Biochemist: The target is UPF0235 protein VV2877: MNPAVWLDGEDVVLRLYIQPKASRDKILGLHGDELKIAITAPPVDGKANGHLTKLLGKWFKVAKSLVTIEKGELGRHKQVRVHTPQQIPDEVKAIL

The starting nanobody, numbered sequentially along its chain, is: EVQLVESGGGLVQAGGSLRLSCVASGITLDGRLLAWYRQPPGNERDWVATIIEGLVSYADSVKGRFTVSRDNAKNTLYLQMNSLEPEDTATYYCWDKLEDIWGQGTLVTVSS

Backbone model:
């Protein structure tokens, strides 16, 4: 059982560890009980959150508005909901 | 033409088991978000279970009794129903989110 990724109804829920100011945006795999994601955005003024929701929308093939940060809006540890995704990214499939 | 066809329904006594099948044509089920719904007589269609890749979720009313699986080689979605109860009586439908397509349904009747 993978504690970092689960399905709630038709939504995929993610427990994330965010590494900001990275050289590239990438899903890095499991980091303890969280999915580690590197993002290029800085950790200030909500820019990381906007960048993250855009990336997750792209990777899961849903509109940005269908990606919701449920917990941890101000920290590196986040719980994010992807409403009814079209696909699961390869890096997430690998840890299922 | 894209079609989903459910089968495996029938009459079963309480405590019994049935396995429903949903065979797809015109689309490949691999990687898709797929769901089972059911419509009890005279009631609204209720969510039963969802599967996408290796992730599955169940309605509380069926958790522990029903199991969803998918055989990509046969392009078929399954619903294994165990410990059936009269309240499980319904027409069962499979649903593909991407095409927003429903099957015609298969009737399950659980007698007491």
């Amino acid at each position: 059982m993978n504690p970092a990724v689960w399905l709630d109804g038709e939504d995929v829920v993610l427990r994330l560890y965010i590494q900001p100011k990275a050289s590239r945006d990438k899903i890095l795999g499991l980091h303890g009980d969280e999915l580690k994601i590197a993002i290029t955005a800085p950790p200030v003024d909500g820019k990381a959150n906007g960048h993250l929701t855009k990336l997750l929308g792209k990777w899961f093939k849903v509109a940005k508005s269908l990606v919701t940060i449920e917990k941890g809006e101000l920290g590196r540890h986040k719980q994010v909901r992807v409403h009814t995704p079209q696909q699961i990214p390869d890096e997430v499939k690998a840890i299922l | 033409e894209v079609q989903l066809v459910e089968s495996g329904g029938g009459l079963v006594q309480a405590g019994g088991s049935l396995r429903l099948s949903c065979v797809a044509s015109g689309i490949t089920l691999d990687g898709r978000l797929l769901a089972w719904y059911r419509q009890p007589p005279g009631n609204e269609r209720d969510w039963v279970a969802t599967i996408i890749e290796g992730l599955v979720s169940y309605a509380d009313s069926v958790k522990g009794r029903f199991t969803v699986s998918r055989d990509n080689a046969k392009n078929t979605l399954y619903l294994q129903m165990n410990s059936l109860e009269p309240e499980d009586t319904a027409t069962y439908y499979c649903w593909d989110k991407l095409e927003d397509i429903w099957g015609q349904g298969t009737l399950v009747t659980v007698s007491s």

Structural biologist: All structures and effects here are computed rather than measured, and come from comparing predicted interfaces.

Biochemist: What does E53D do to the nanobody?

Structural biologist: It is predicted to impair binding. E53, in CDR2, lies against the target's I88 and forms a salt bridge with K93 on a target helix. Aspartate keeps the charge but is one methylene shorter, so it may struggle to reach that lysine. The mutant has no reliable placement on the target, which leaves this an inference.

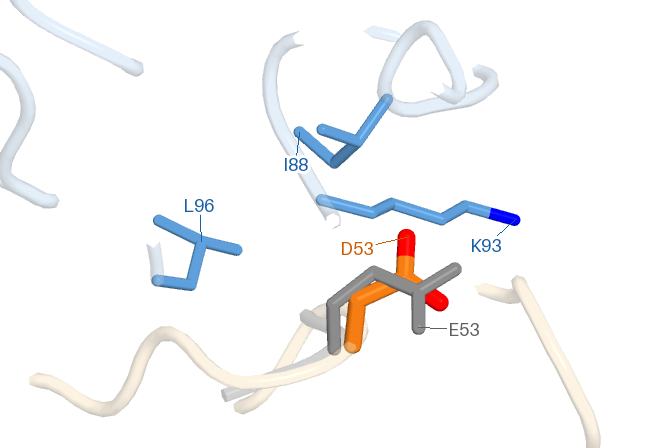
E53D is shown near target I88, K93 and L96, with the old side chain gray, the new one orange and target residues blue. In every panel, a dashed line is a polar contact in that particular model; the text goes by what most predictions agree on, which may be fewer bonds.

Biochemist: And L55D, also in CDR2?

Structural biologist: Predicted binding is greatly reduced. The binder's L55 rests on a hydrophobic patch formed by target strand residues V5, W6, L7 and V12, together with L96. With aspartate, the bound arrangement becomes uncertain. Burying a carboxylate among those groups would cost it its water without supplying a compensating charge.

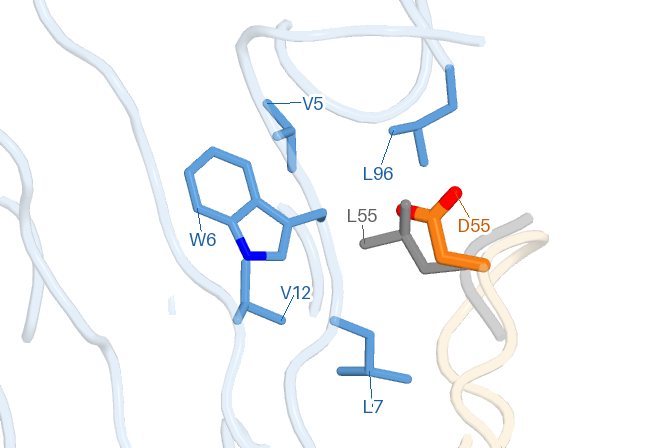
L55D is overlaid on the earlier design's pose, beside target V5, W6, L7, V12 and L96.

Biochemist: How does K97R fare in CDR3?

Structural biologist: This mutant is predicted to bind better and becomes the incumbent. Lysine simply leans on target T84. Arginine keeps that contact, hydrogen-bonds to both the side chain and backbone of T84, and reaches Q86. Its broad guanidinium group offers several donors, which probably suits this polar loop.

Elsewhere, the binder's L33 trades contact with target E10 for P85, framework residues Y37 and W47 settle against E10, and L55 loses touch with target V12.

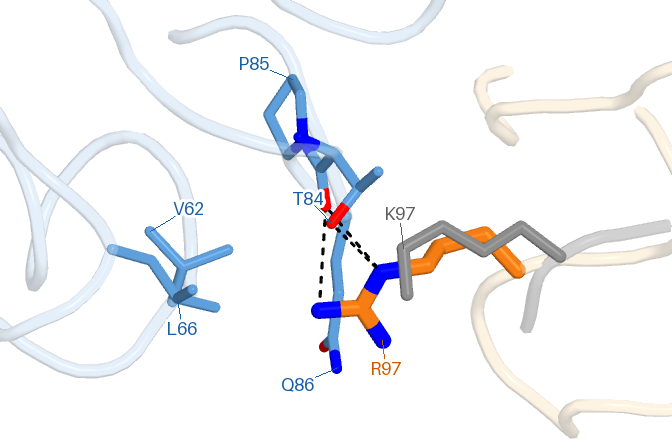
K97R is shown with target V62, L66, T84, P85 and Q86.

Biochemist: What about R97N at the same position?

Structural biologist: It is predicted to be strongly deleterious, and no dependable complex emerges. Asparagine can donate hydrogen bonds too, but it is much shorter and uncharged. It probably cannot span the distance that arginine covers to target T84 and Q86.

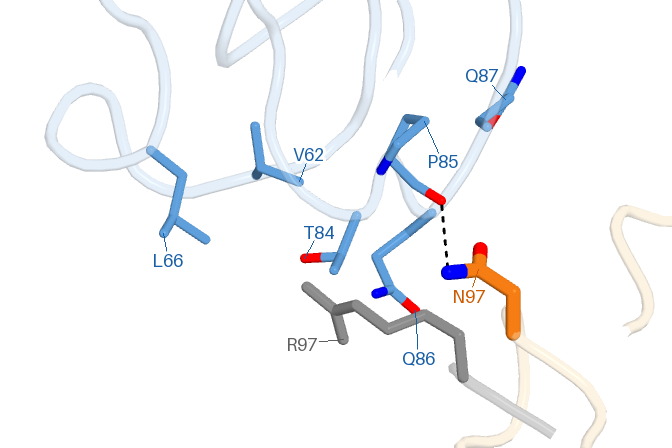
R97N appears alongside target V62, L66, T84, P85, Q86 and Q87.

Biochemist: What happens with S57N in CDR2?

Structural biologist: The mutant is predicted to bind far worse. The binder's S57 sits against target L7 and G9 and hydrogen-bonds to the G9 backbone. Glycine lets a partner approach the main chain closely, and the bulkier amide may not fit so short a gap. Its actual contacts are unclear, because the docking is unreliable.

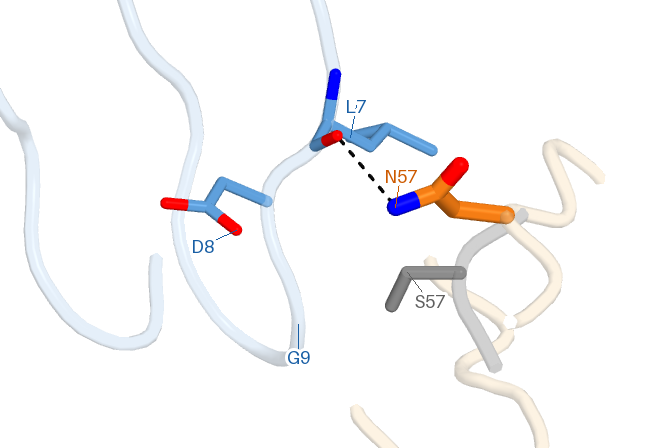
S57N is shown next to target L7, D8 and G9.

Biochemist: And T50Y?

Structural biologist: Predicted binding is sharply reduced. T50 is a compact CDR2 residue tucked against target L7 and E10, where a strand gives way to a loop. The tyrosine mutant finds no convincing position on the target, plausibly because a large ring holds the surfaces apart.

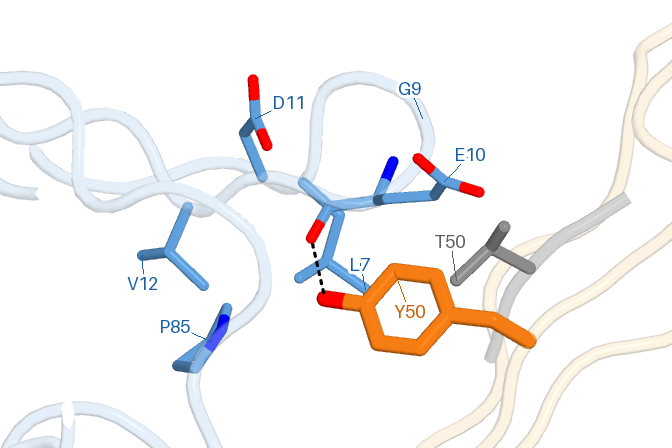
T50Y is shown among target L7, G9, E10, D11, V12 and P85.

Biochemist: How does S57T compare with the incumbent?

Structural biologist: It is predicted to impair binding severely, leaving the complex poorly defined. Threonine retains the hydroxyl that serine uses at the target's G9 backbone, but adds a methyl branch. That could crowd target L7 and G9 or turn the hydroxyl away. Together with asparagine, it suggests that little beyond serine fits here.

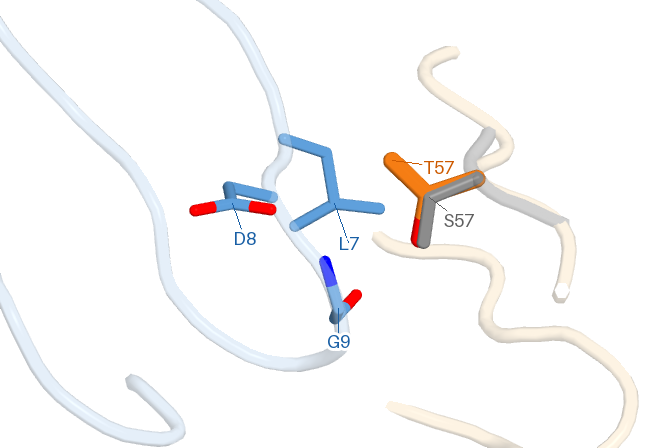
S57T is superimposed on the earlier design's pose, near target L7, D8 and G9.

Biochemist: What does R97Y give?

Structural biologist: Another large drop in predicted binding, with no trustworthy arrangement of the chains. Tyrosine has length and a hydroxyl, but its rigid, neutral ring is unlikely to reproduce arginine's hydrogen bonds to target T84. Size alone does not seem to satisfy this position.

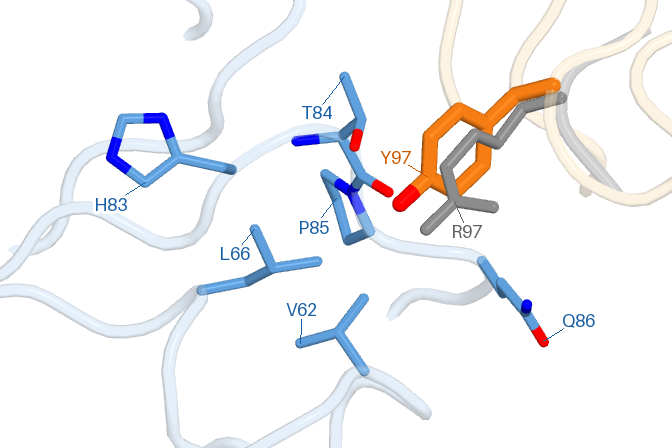
R97Y is laid onto the earlier design's pose, with target V62, L66, H83, T84, P85 and Q86.

Biochemist: And the neighboring CDR3 replacement, L98P?

Structural biologist: That is predicted to be roughly neutral, so the incumbent stays. The binder's L98 touches target Q86, and proline does the same. Shortening the side chain and restricting the backbone make little difference, which suggests leucine's particular shape contributes little.

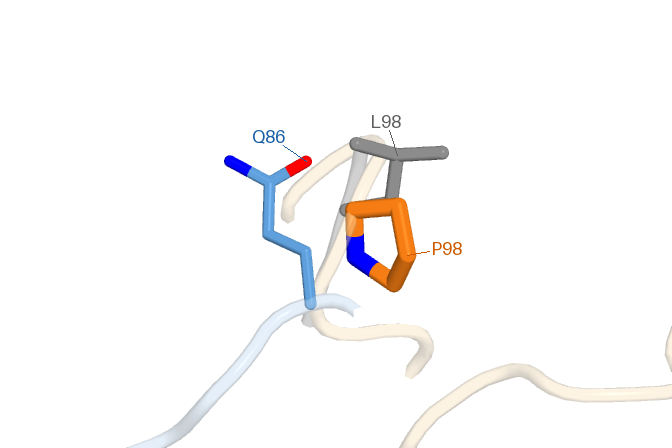
L98P is shown beside target Q86.

Biochemist: What about L98R?

Structural biologist: It is predicted to improve binding, and the incumbent now carries K97R+L98R. Where leucine only rests against target Q86, arginine hydrogen-bonds to that residue's backbone. A polar side chain may suit this polar stretch of loop better, though the gain need not come from the bond itself.

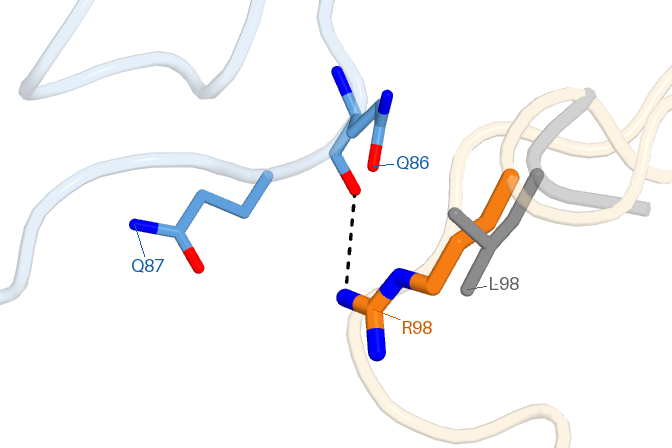
L98R is shown with target Q86 and Q87.

Biochemist: Back in CDR2, what does T50K do?

Structural biologist: It is predicted to be highly deleterious. Threonine fits against target L7 and E10, and although lysine could in principle pair with that glutamate, no credible complex forms in the prediction. As with tyrosine, the side chain may simply be too large for the space, whatever its charge.

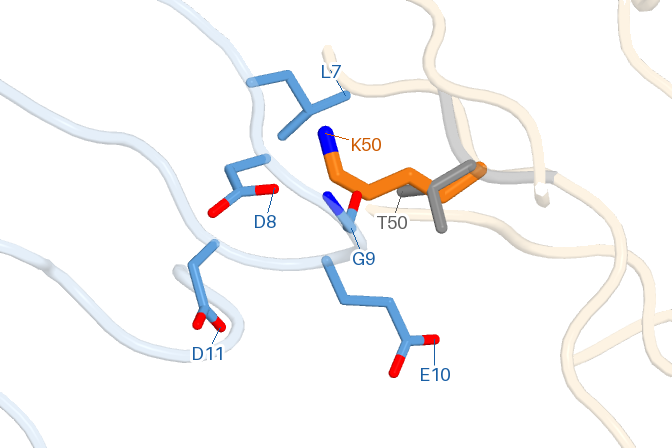
T50K is overlaid on the earlier design's pose, near target L7, D8, G9, E10 and D11.

Biochemist: And L55E?

Structural biologist: This mutant is predicted to bind much worse, and its placement is doubtful. In the incumbent, L55 covers target W6, L7 and L96. Glutamate is longer than aspartate but still brings a carboxylate to a greasy surface. Both results point to a need for nonpolar character, although only acidic replacements are compared.

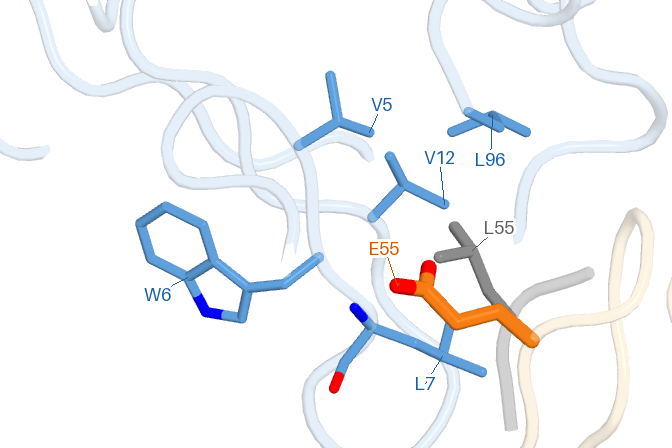
L55E is superimposed on the earlier design's pose, with target V5, W6, L7, V12 and L96.

Biochemist: What does T50Y do now that the binder has R98?

Structural biologist: Predicted binding is again greatly reduced, with no settled docking. The CDR3 replacement leaves T50 against target L7 and E10, so the ring presumably meets the same shortage of room.

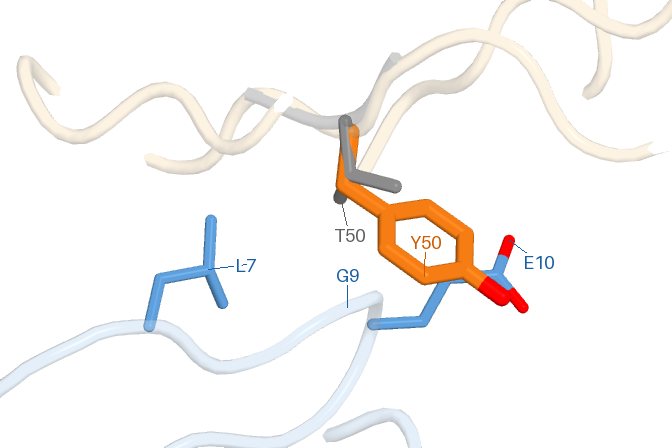
T50Y is laid onto the earlier design's pose, beside target L7, G9 and E10.

Biochemist: How about I52L in CDR2?

Structural biologist: It is predicted to impair binding. The binder's I52 bridges target L7 and the loop residues Q87 and I88. Leucine keeps L7 and I88 but loses Q87. Nearby, binder T50 gains a hydrogen bond to the target's G9 backbone, while binder Y37 and S57 fit less closely against target E10 and G9, respectively. The two isomers are similarly hydrophobic, so the position of the branch probably matters.

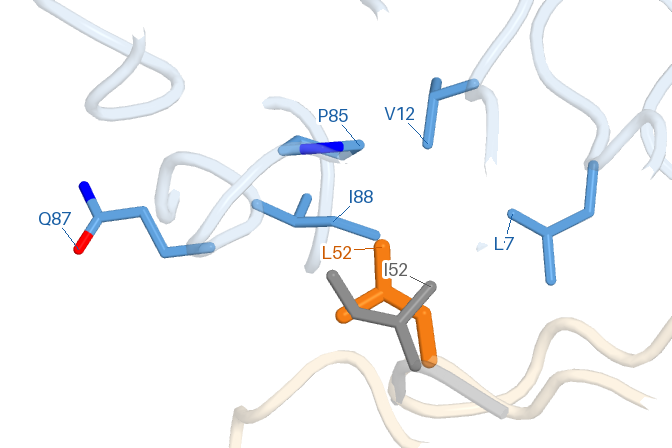
I52L is shown among target L7, V12, P85, Q87 and I88.

Biochemist: And R97G?

Structural biologist: Predicted binding falls steeply. Arginine's hydrogen bonds and packing at target T84 disappear, and glycine offers only a hydrogen bond from its own backbone to target Q86. The binder's L33 loses target P85, and Y37 and W47 no longer nestle against target E10.

There are gains: binder T50 and E53 hydrogen-bond to the backbones of target G9 and I88, respectively, and binder I52 reaches target P85. These apparently cannot make up for the missing arginine.

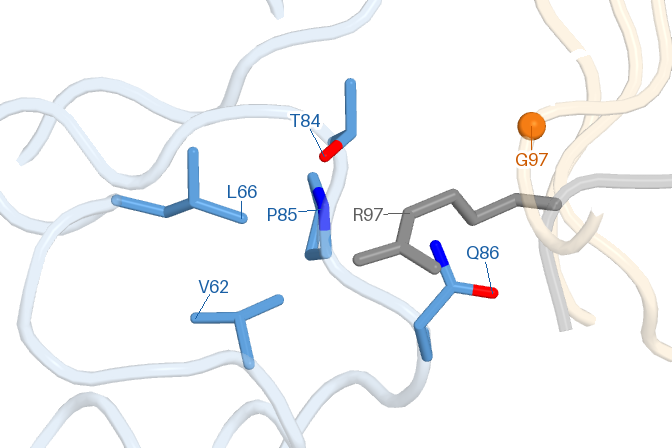
R97G is shown with target V62, L66, T84, P85 and Q86.

Biochemist: What does R98T do?

Structural biologist: It is predicted to be beneficial, and this mutant takes over as the incumbent. Arginine's hydrogen bond to the target's Q86 backbone is gone, and threonine only grazes that residue, so the contacts do not explain the gain. Both polar residues outperform leucine and proline here, but that bond is evidently dispensable.

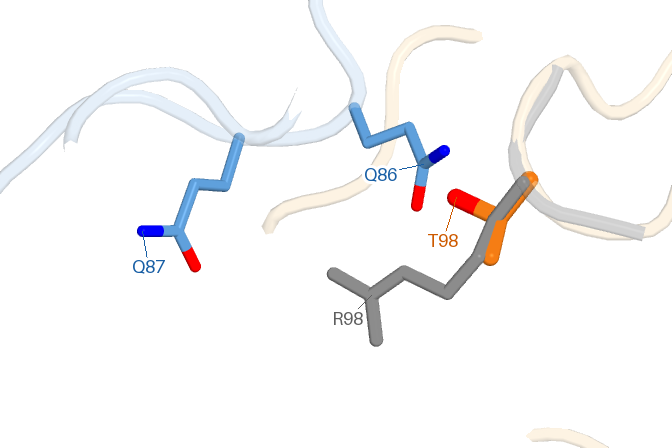
R98T is shown next to target Q86 and Q87.

Biochemist: Which design comes out best overall?

Structural biologist: The one carrying K97R+L98T. It is predicted to bind far better than the starting nanobody, and its interface is modelled with confidence.

Its sequence is: EVQLVESGGGLVQAGGSLRLSCVASGITLDGRLLAWYRQPPGNERDWVATIIEGLVSYADSVKGRFTVSRDNAKNTLYLQMNSLEPEDTATYYCWDRTEDIWGQGTLVTVSS

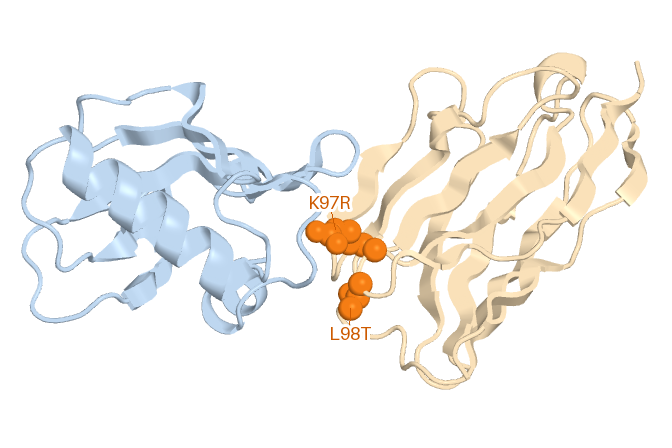
The final complex is shown with the target pale blue, the binder pale orange and the side chains that differ from the start as orange spheres.

Biochemist: So what does this target want from a binder?

Structural biologist: The predictions favor a closely fitted CDR2. That means hydrophobic L55 over target W6, L7 and L96, and branched I52 between target L7, Q87 and I88. It also means small residues near the target's L7 to E10 stretch, with T50 against L7 and E10, and S57 hydrogen-bonding to the G9 backbone. At binder position 53, they favor a glutamate long enough to pair with target K93.

In CDR3, they favor arginine at 97, hydrogen-bonding to target T84, and threonine at 98, which makes little direct contact. The binder's L33 meets target T84 and P85, while Y37 and W47 border the target's G9 and E10 loop, though no replacement probes those positions.

The changes to avoid, by these predictions, are acids at binder position 55, added bulk at 50 or 57, and short or aromatic residues at 97. Even conservative swaps need caution, since aspartate at 53, leucine at 52 and threonine at 57 are all predicted to bind worse.